The target was a lysozyme inhibitor LprI family protein from Pseudoalteromonas.

Target sequence: MKLLPLLLILFTLDVNASCNDSVDQIGYRICIAQKAEATQKAVEKEQARLLNKIKSWEQEPEFRNETIKLFEKAVKSFESYKQHQCDYEWSAAAGGNGGSSMAASCMIKLNSQYLDFLKTQLGWYESY

Starting nanobody (VHH), numbered sequentially: EVQLVESGGGLVQAGGSLRLSCVASGIISRISSMAWYRQPPGNERDWVATINSESTSYADSVKGRFTVSRDNAKNTLYLQMNSLEPEDTATYYCWDKLYDIWGQGTLVTVSS

All structures and binding effects here are model predictions, and experiments might show something different.

S53R had a positive predicted binding outlook against the starting design. In the binder's CDR2, Ser53 had hydrogen-bonded to target Gln83, whereas Arg53 lay against target Gln40 and formed a salt bridge with Glu44. Binder Arg30 also gained a salt bridge to target Glu37, although binder Tyr99 lost its hydrogen bond there. A long, positive side chain probably suited this acidic patch. The mutant became the reference, the design on which later mutants were built and judged until it was bettered.

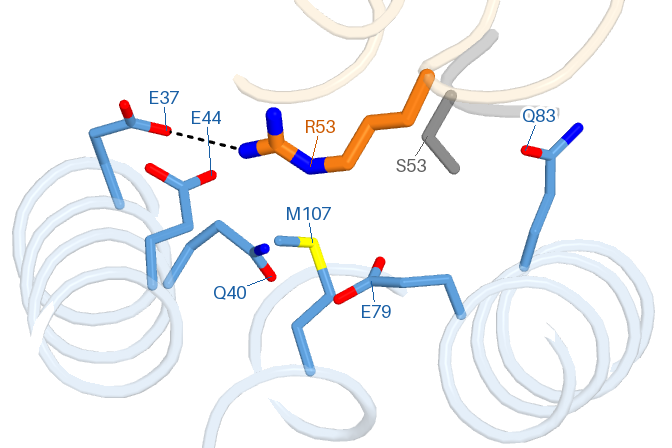
S53R near target Gln40, Glu44 and Gln83, with the old side chain in gray, the new one in orange and target residues in blue. These views use one predicted model apiece and draw its polar contacts as dashes; some don't hold up in repeat predictions, and the text doesn't count them.

The D100W mutant, set against the reference, was predicted to be a far weaker binder. Asp100 in CDR3, salt-bridged to target Arg29 in the starting design, only grazed target Arg29 and Ser100 in the reference. With tryptophan, no reliable binding pose emerged. Added bulk or lost charge may have been responsible, and Asp100 stayed.

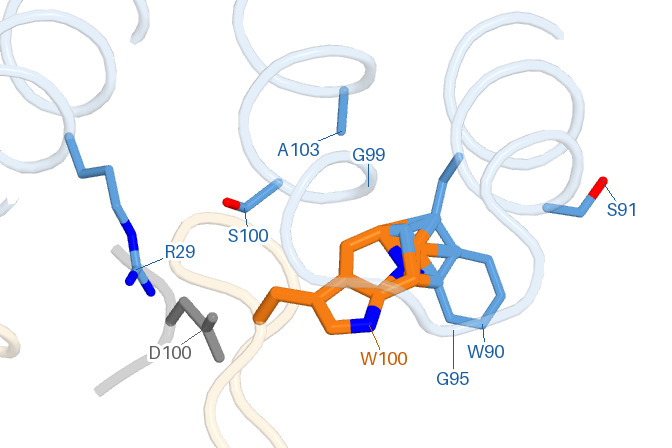
D100W with target Arg29, Trp90 and Ser100.

The complex with I31F+S32N+S33T+K97R was modelled as tighter than the reference. In CDR1, Phe31 packed against target Glu37, Gln40, Lys41 and Glu44, and Thr33 hydrogen-bonded to target Gln83, where neither predecessor had made steady contact. Asn32, like the serine, only brushed target Glu37. In CDR3, Arg97 kept the lysine's salt bridge to target Asp87, packing on Trp90 and backbone hydrogen bond to Ser100, and added packing on Asp87. The enlarged interface plausibly helped, but no single mutation could be credited. All four entered the reference.

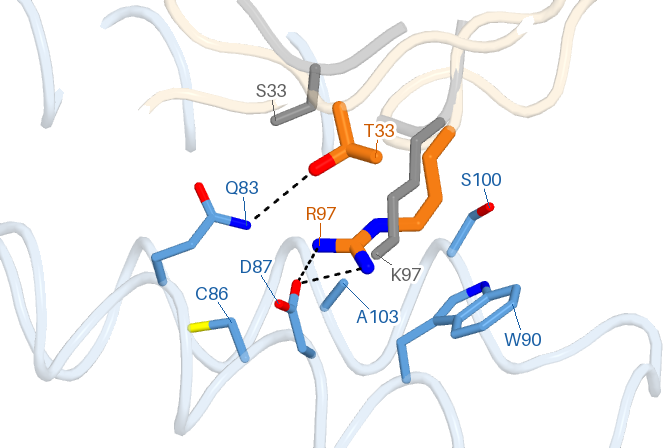
K97R and S33T with target Gln83, Asp87, Trp90 and Ser100.

For I28R, the binding outlook was likely neutral. Ile28 in CDR1 had packed on target Glu37 and Lys41, with a backbone hydrogen bond to Glu37. Arginine kept the packing and formed a salt bridge with target Glu44, but lost the hydrogen bond and brought positive charge close to Lys41. These effects may have cancelled, and the reference was unchanged.

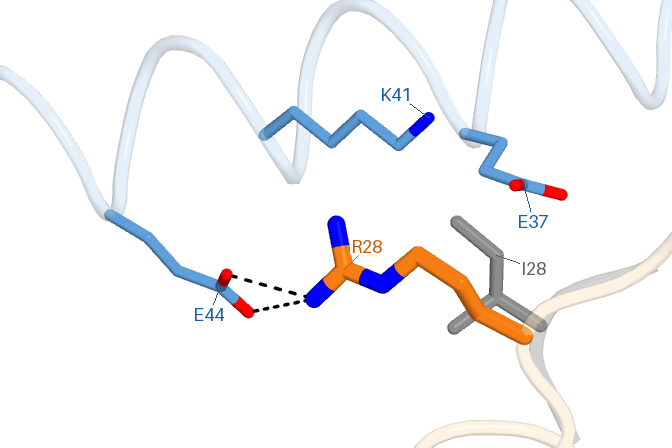
I28R with target Glu37, Lys41 and Glu44.

F31W+N32M+R53K+Y99K was expected to bind much more weakly than the reference and was dropped. No dependable pose was found. The mutations altered Phe31's packing surface, Arg53 (by then salt-bridged to target Glu79) and Tyr99 in CDR3, which had covered target Ile30, Ala33, Gln34 and Glu37 and again hydrogen-bonded to Glu37. Lysine seemed a poor match for that partly nonpolar surface, though the cause could not be isolated.

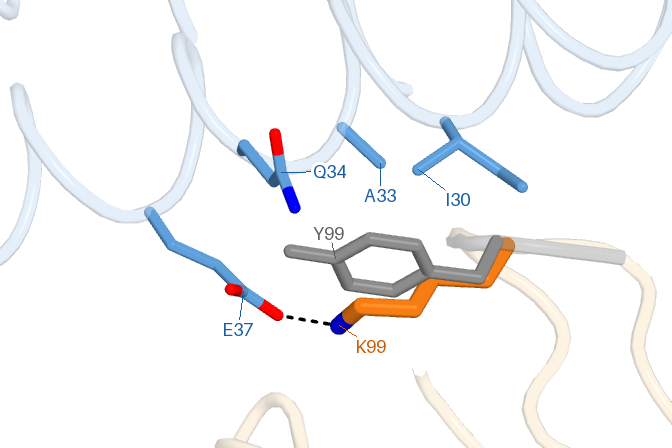
Y99K with target Ile30, Ala33, Gln34 and Glu37.

The T33Y complex was predicted to be less tight than the reference. Thr33's hydrogen bond to target Gln83 gave way to tyrosine packing on target Asp87. A short hydroxyl-bearing side chain apparently fitted this polar spot better than a large ring, so threonine was retained.

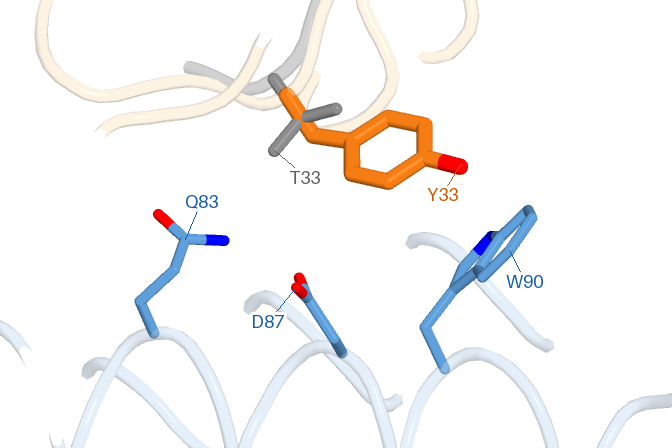
T33Y with target Gln83, Asp87 and Trp90.

The predicted outlook for R30G+N32S+T33S+R97K was negative. Glycine removed the salt bridge from CDR1 Arg30 to target Glu44, and the other mutations restored starting residues. Ser32 made no steady contact, Ser33 lacked the hydrogen bond to target Gln83, and Lys97 still paired with target Asp87 but no longer packed on it. Any of these losses could have contributed, and the mutant was set aside.

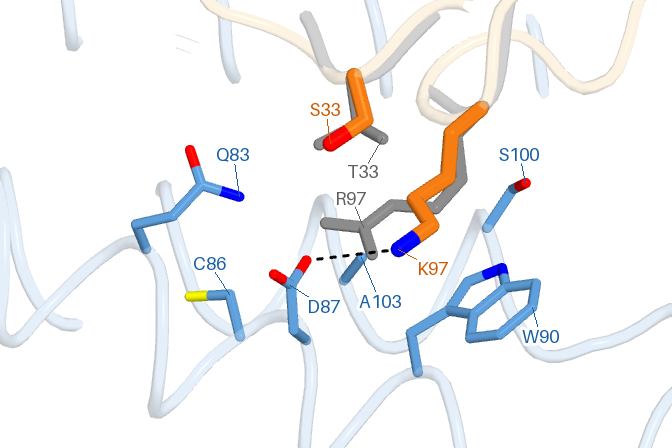
R97K and T33S with target Gln83, Asp87 and Trp90.

Compared with the reference, E54V was a stronger binder in the model. Glu54 in CDR2 had hydrogen-bonded to target Ser80 and packed on Ser80 and Gln83. Valine kept only the packing, so the hydrogen bond was evidently dispensable. Removing a negative charge near target Glu79 may have been the benefit. This mutant became the reference.

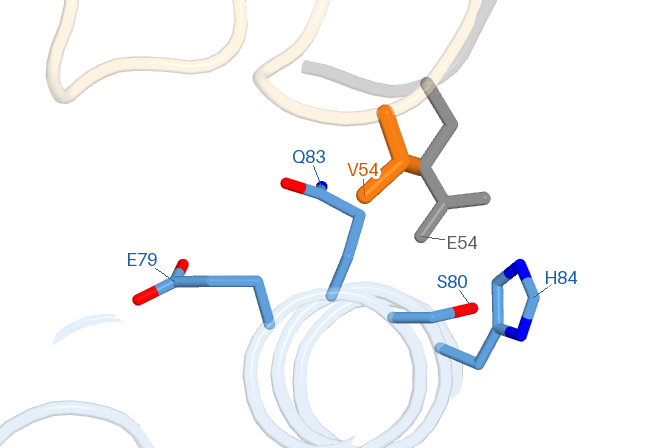
E54V with target Glu79, Ser80, Gln83 and His84.

I27L+R30K+F31E+V54L gave a looser predicted complex than the reference and was not kept. Leu27, like isoleucine, scarcely reached target Glu37, and Leu54 extended its packing to target His84. Lys30, however, did not maintain the salt bridge to target Glu44, and Glu31 replaced aromatic packing with a negative charge beside that same glutamate. Those two changes were the likeliest, though unproven, causes.

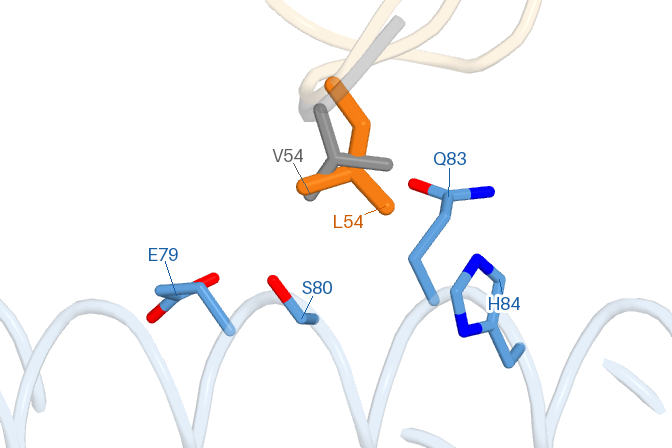
V54L with target Ser80, Gln83 and His84.

V54I had a neutral computed outlook. Isoleucine preserved valine's packing on target Ser80 and Gln83 and also reached His84. The extra nonpolar surface seemed to be tolerated without adding anything, and Val54 remained.

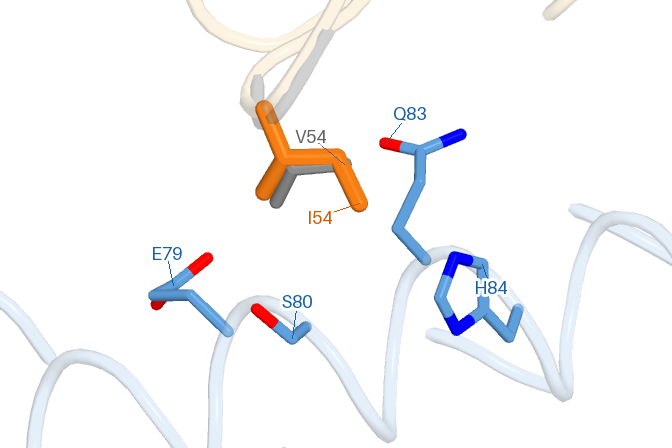
V54I with target Ser80, Gln83 and His84.

The F31T+N52Q+R97Y+Y99M mutant was predicted to bind far more weakly than the reference and was discarded. It removed the rings of Phe31 and Tyr99, lengthened CDR2 Asn52 where it rested on target Gln83, and eliminated the charge that paired Arg97 with target Asp87. The model could not place it with confidence, and the effects were inseparable.

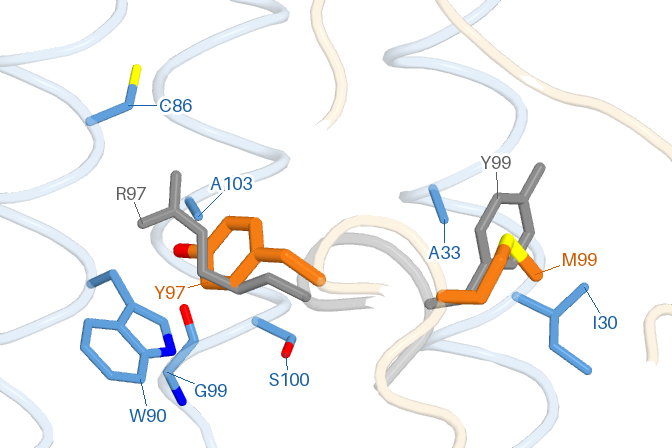
R97Y and Y99M laid onto the reference pose, with target Ile30, Ala33, Trp90 and Ser100.

The Y99F complex was modelled as much less tight than the reference. Removing the hydroxyl cost the hydrogen bond to target Glu37, and the binder shifted. Phe99 left target Ala33, Gln34 and Glu37 to pack on Ile26, Arg29 and Ile30, with a backbone hydrogen bond to Arg29. Binder Ile28 lost its hold on target Glu37, and binder Arg53 came near the like-charged target Lys82. The hydroxyl appeared to help fix the binder's position, and tyrosine stayed.

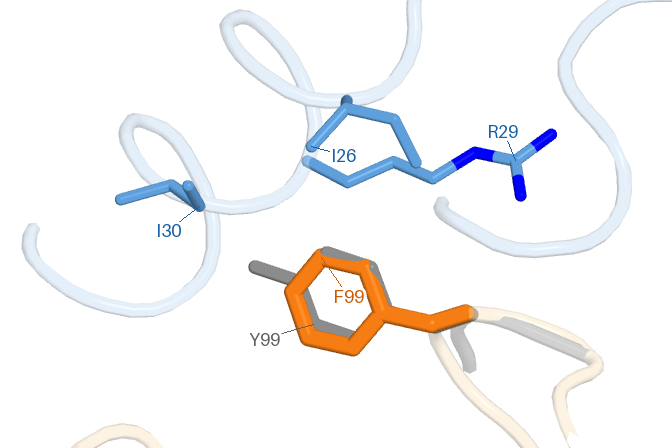
Y99F with target Ile26, Arg29 and Ile30, the old binder laid onto the new pose.

For N52Y, the predicted outlook was strongly negative. Asn52 had packed against target Gln83, and tyrosine there yielded no trustworthy pose. The site may have lacked room for a ring, although no modelled contacts could confirm this. Asparagine was kept.

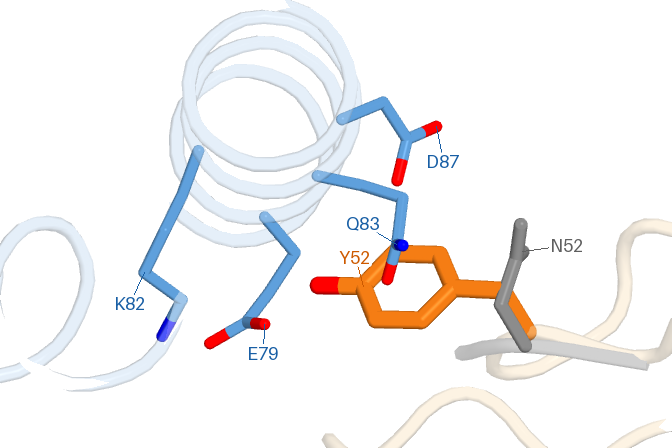
N52Y laid onto the reference pose, with target Lys82, Gln83 and Asp87.

R97L was computed to be a far weaker binder than the reference and was rejected. Arg97 had combined a salt bridge to target Asp87 with packing on Trp90 and a backbone hydrogen bond to Ser100. Leucine gave no convincing pose. Since lysine had supported the same three interactions, a long, positively charged side chain seemed important here.

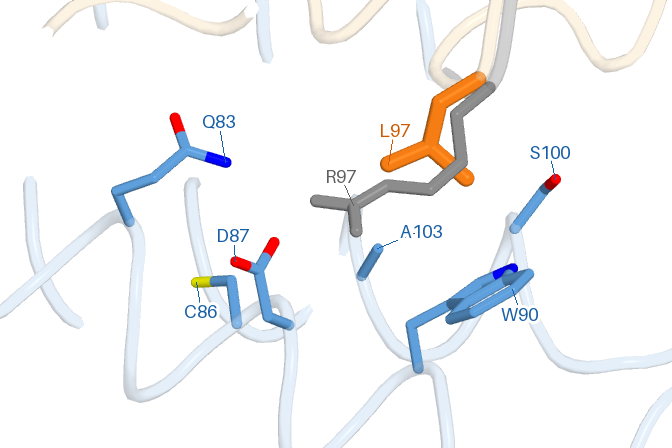
R97L laid onto the reference pose, with target Asp87, Trp90 and Ser100.

With W95M, the complex was expected to be much looser than the reference. Trp95 in CDR3 had packed on target Trp90, which methionine hardly reached. Binder Thr33 and Asn52 gained hydrogen bonds to target Asp87, but binder Ile28 and Phe31 lost contact with target Glu37. The broad aromatic face probably helped seat the whole binder, and Trp95 was retained.

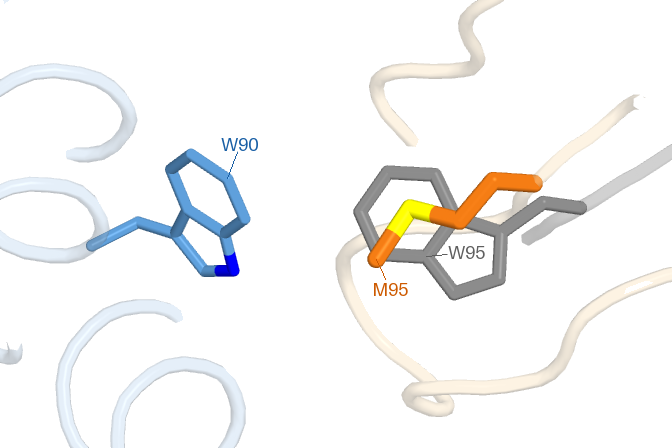
W95M with target Trp90.

The binding outlook for I27N was likely negative. In CDR1, both isoleucine and asparagine only skimmed target Glu37, so direct contacts did not explain the result. Binder Ile28 and Phe31 lost their contacts with Glu37 while binder Ser29 and Leu98 gained some, suggesting that Ile27 helped shape the loop. It stayed in place.

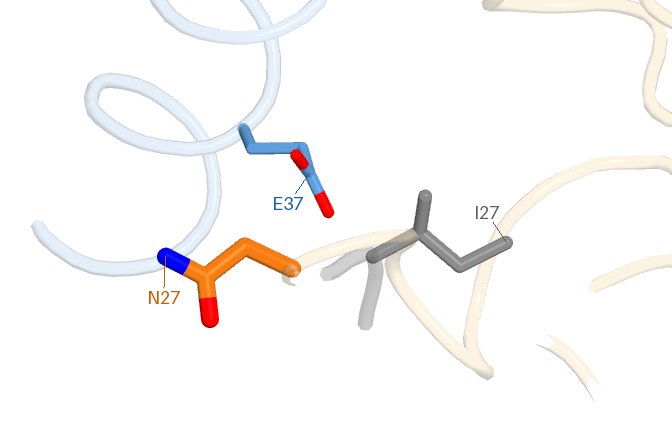
I27N with target Glu37.

Against the reference, F31H+N52S+L98Y+Y99E was a much weaker predicted binder and was not carried forward. No reliable pose was obtained. Besides altering the packing residues Phe31 and Asn52, it enlarged CDR3 Leu98, which had nestled against target Ala33, Ala36 and Ala104, and put an acid in place of Tyr99 beside target Glu37. Crowding and repulsion were both plausible, but neither was tested alone.

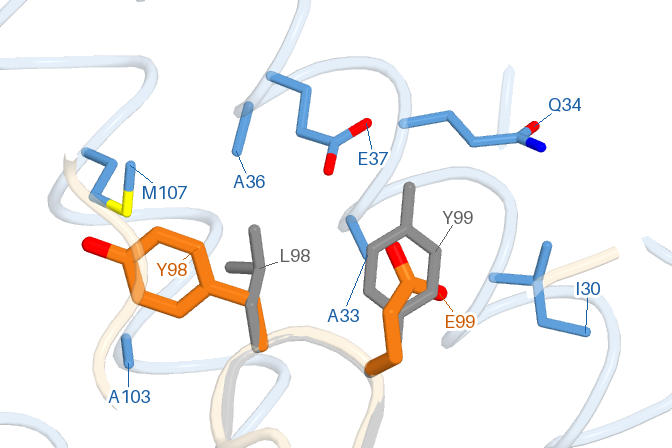
L98Y and Y99E laid onto the reference pose, with target Ala33, Ala36 and Glu37.

The N32G complex was predicted to be about as tight as the reference. Asn32 had only brushed target Glu37, and glycine made no steady contact, while binder Asp100 gained packing on target Ser100. The side chain at position 32 appeared to contribute little, and the reference stood.

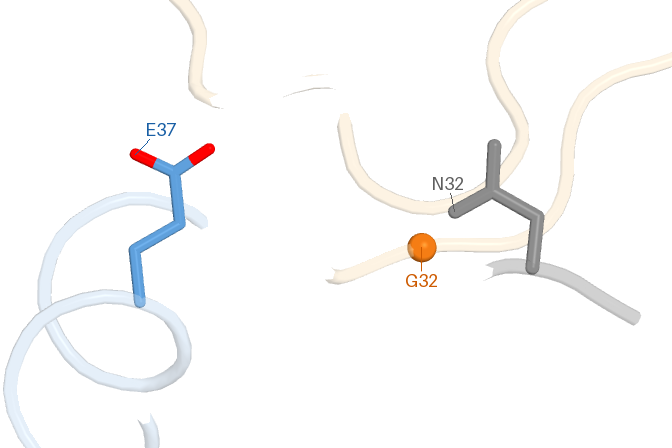
N32G with target Glu37.

The best design overall carried I31F+S32N+S33T+S53R+E54V+K97R. It was predicted to bind far better than the starting nanobody, with a confidently modelled interface.

Final sequence: EVQLVESGGGLVQAGGSLRLSCVASGIISRFNTMAWYRQPPGNERDWVATINRVSTSYADSVKGRFTVSRDNAKNTLYLQMNSLEPEDTATYYCWDRLYDIWGQGTLVTVSS

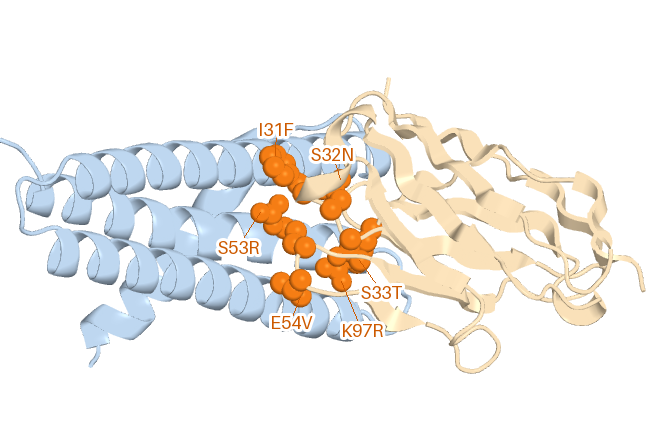
The final complex, with the target in pale blue, the binder in pale orange and side chains that differ from the start as orange spheres.

The predictions favored a binder that met this helical face with aromatic packing and well-placed positive charges. In CDR3, they favored Trp95 against target Trp90, a long basic residue at 97 for target Asp87, and Tyr99 with its hydroxyl available to target Glu37. Leu98 covered the target's alanine patch and Asp100 paired with target Arg29. In CDR1, the preferred arrangement had Ile28 and Phe31 on the helix bearing target Glu37, Arg30 paired with target Glu44, and Thr33 bonded to target Gln83. In CDR2, it had a compact Asn52, Arg53 reaching target Glu44 and Glu79, and valine or isoleucine at 54. Position 32 tolerated glycine, and arginine at 28 brought no gain.

The predictions argued against large rings at binder positions 33, 52 and 100, and against losing the ring at 95, the charge at 97 or the hydroxyl at 99. They also disfavored asparagine at 27 and, more tentatively, acidic side chains beside the target's glutamates.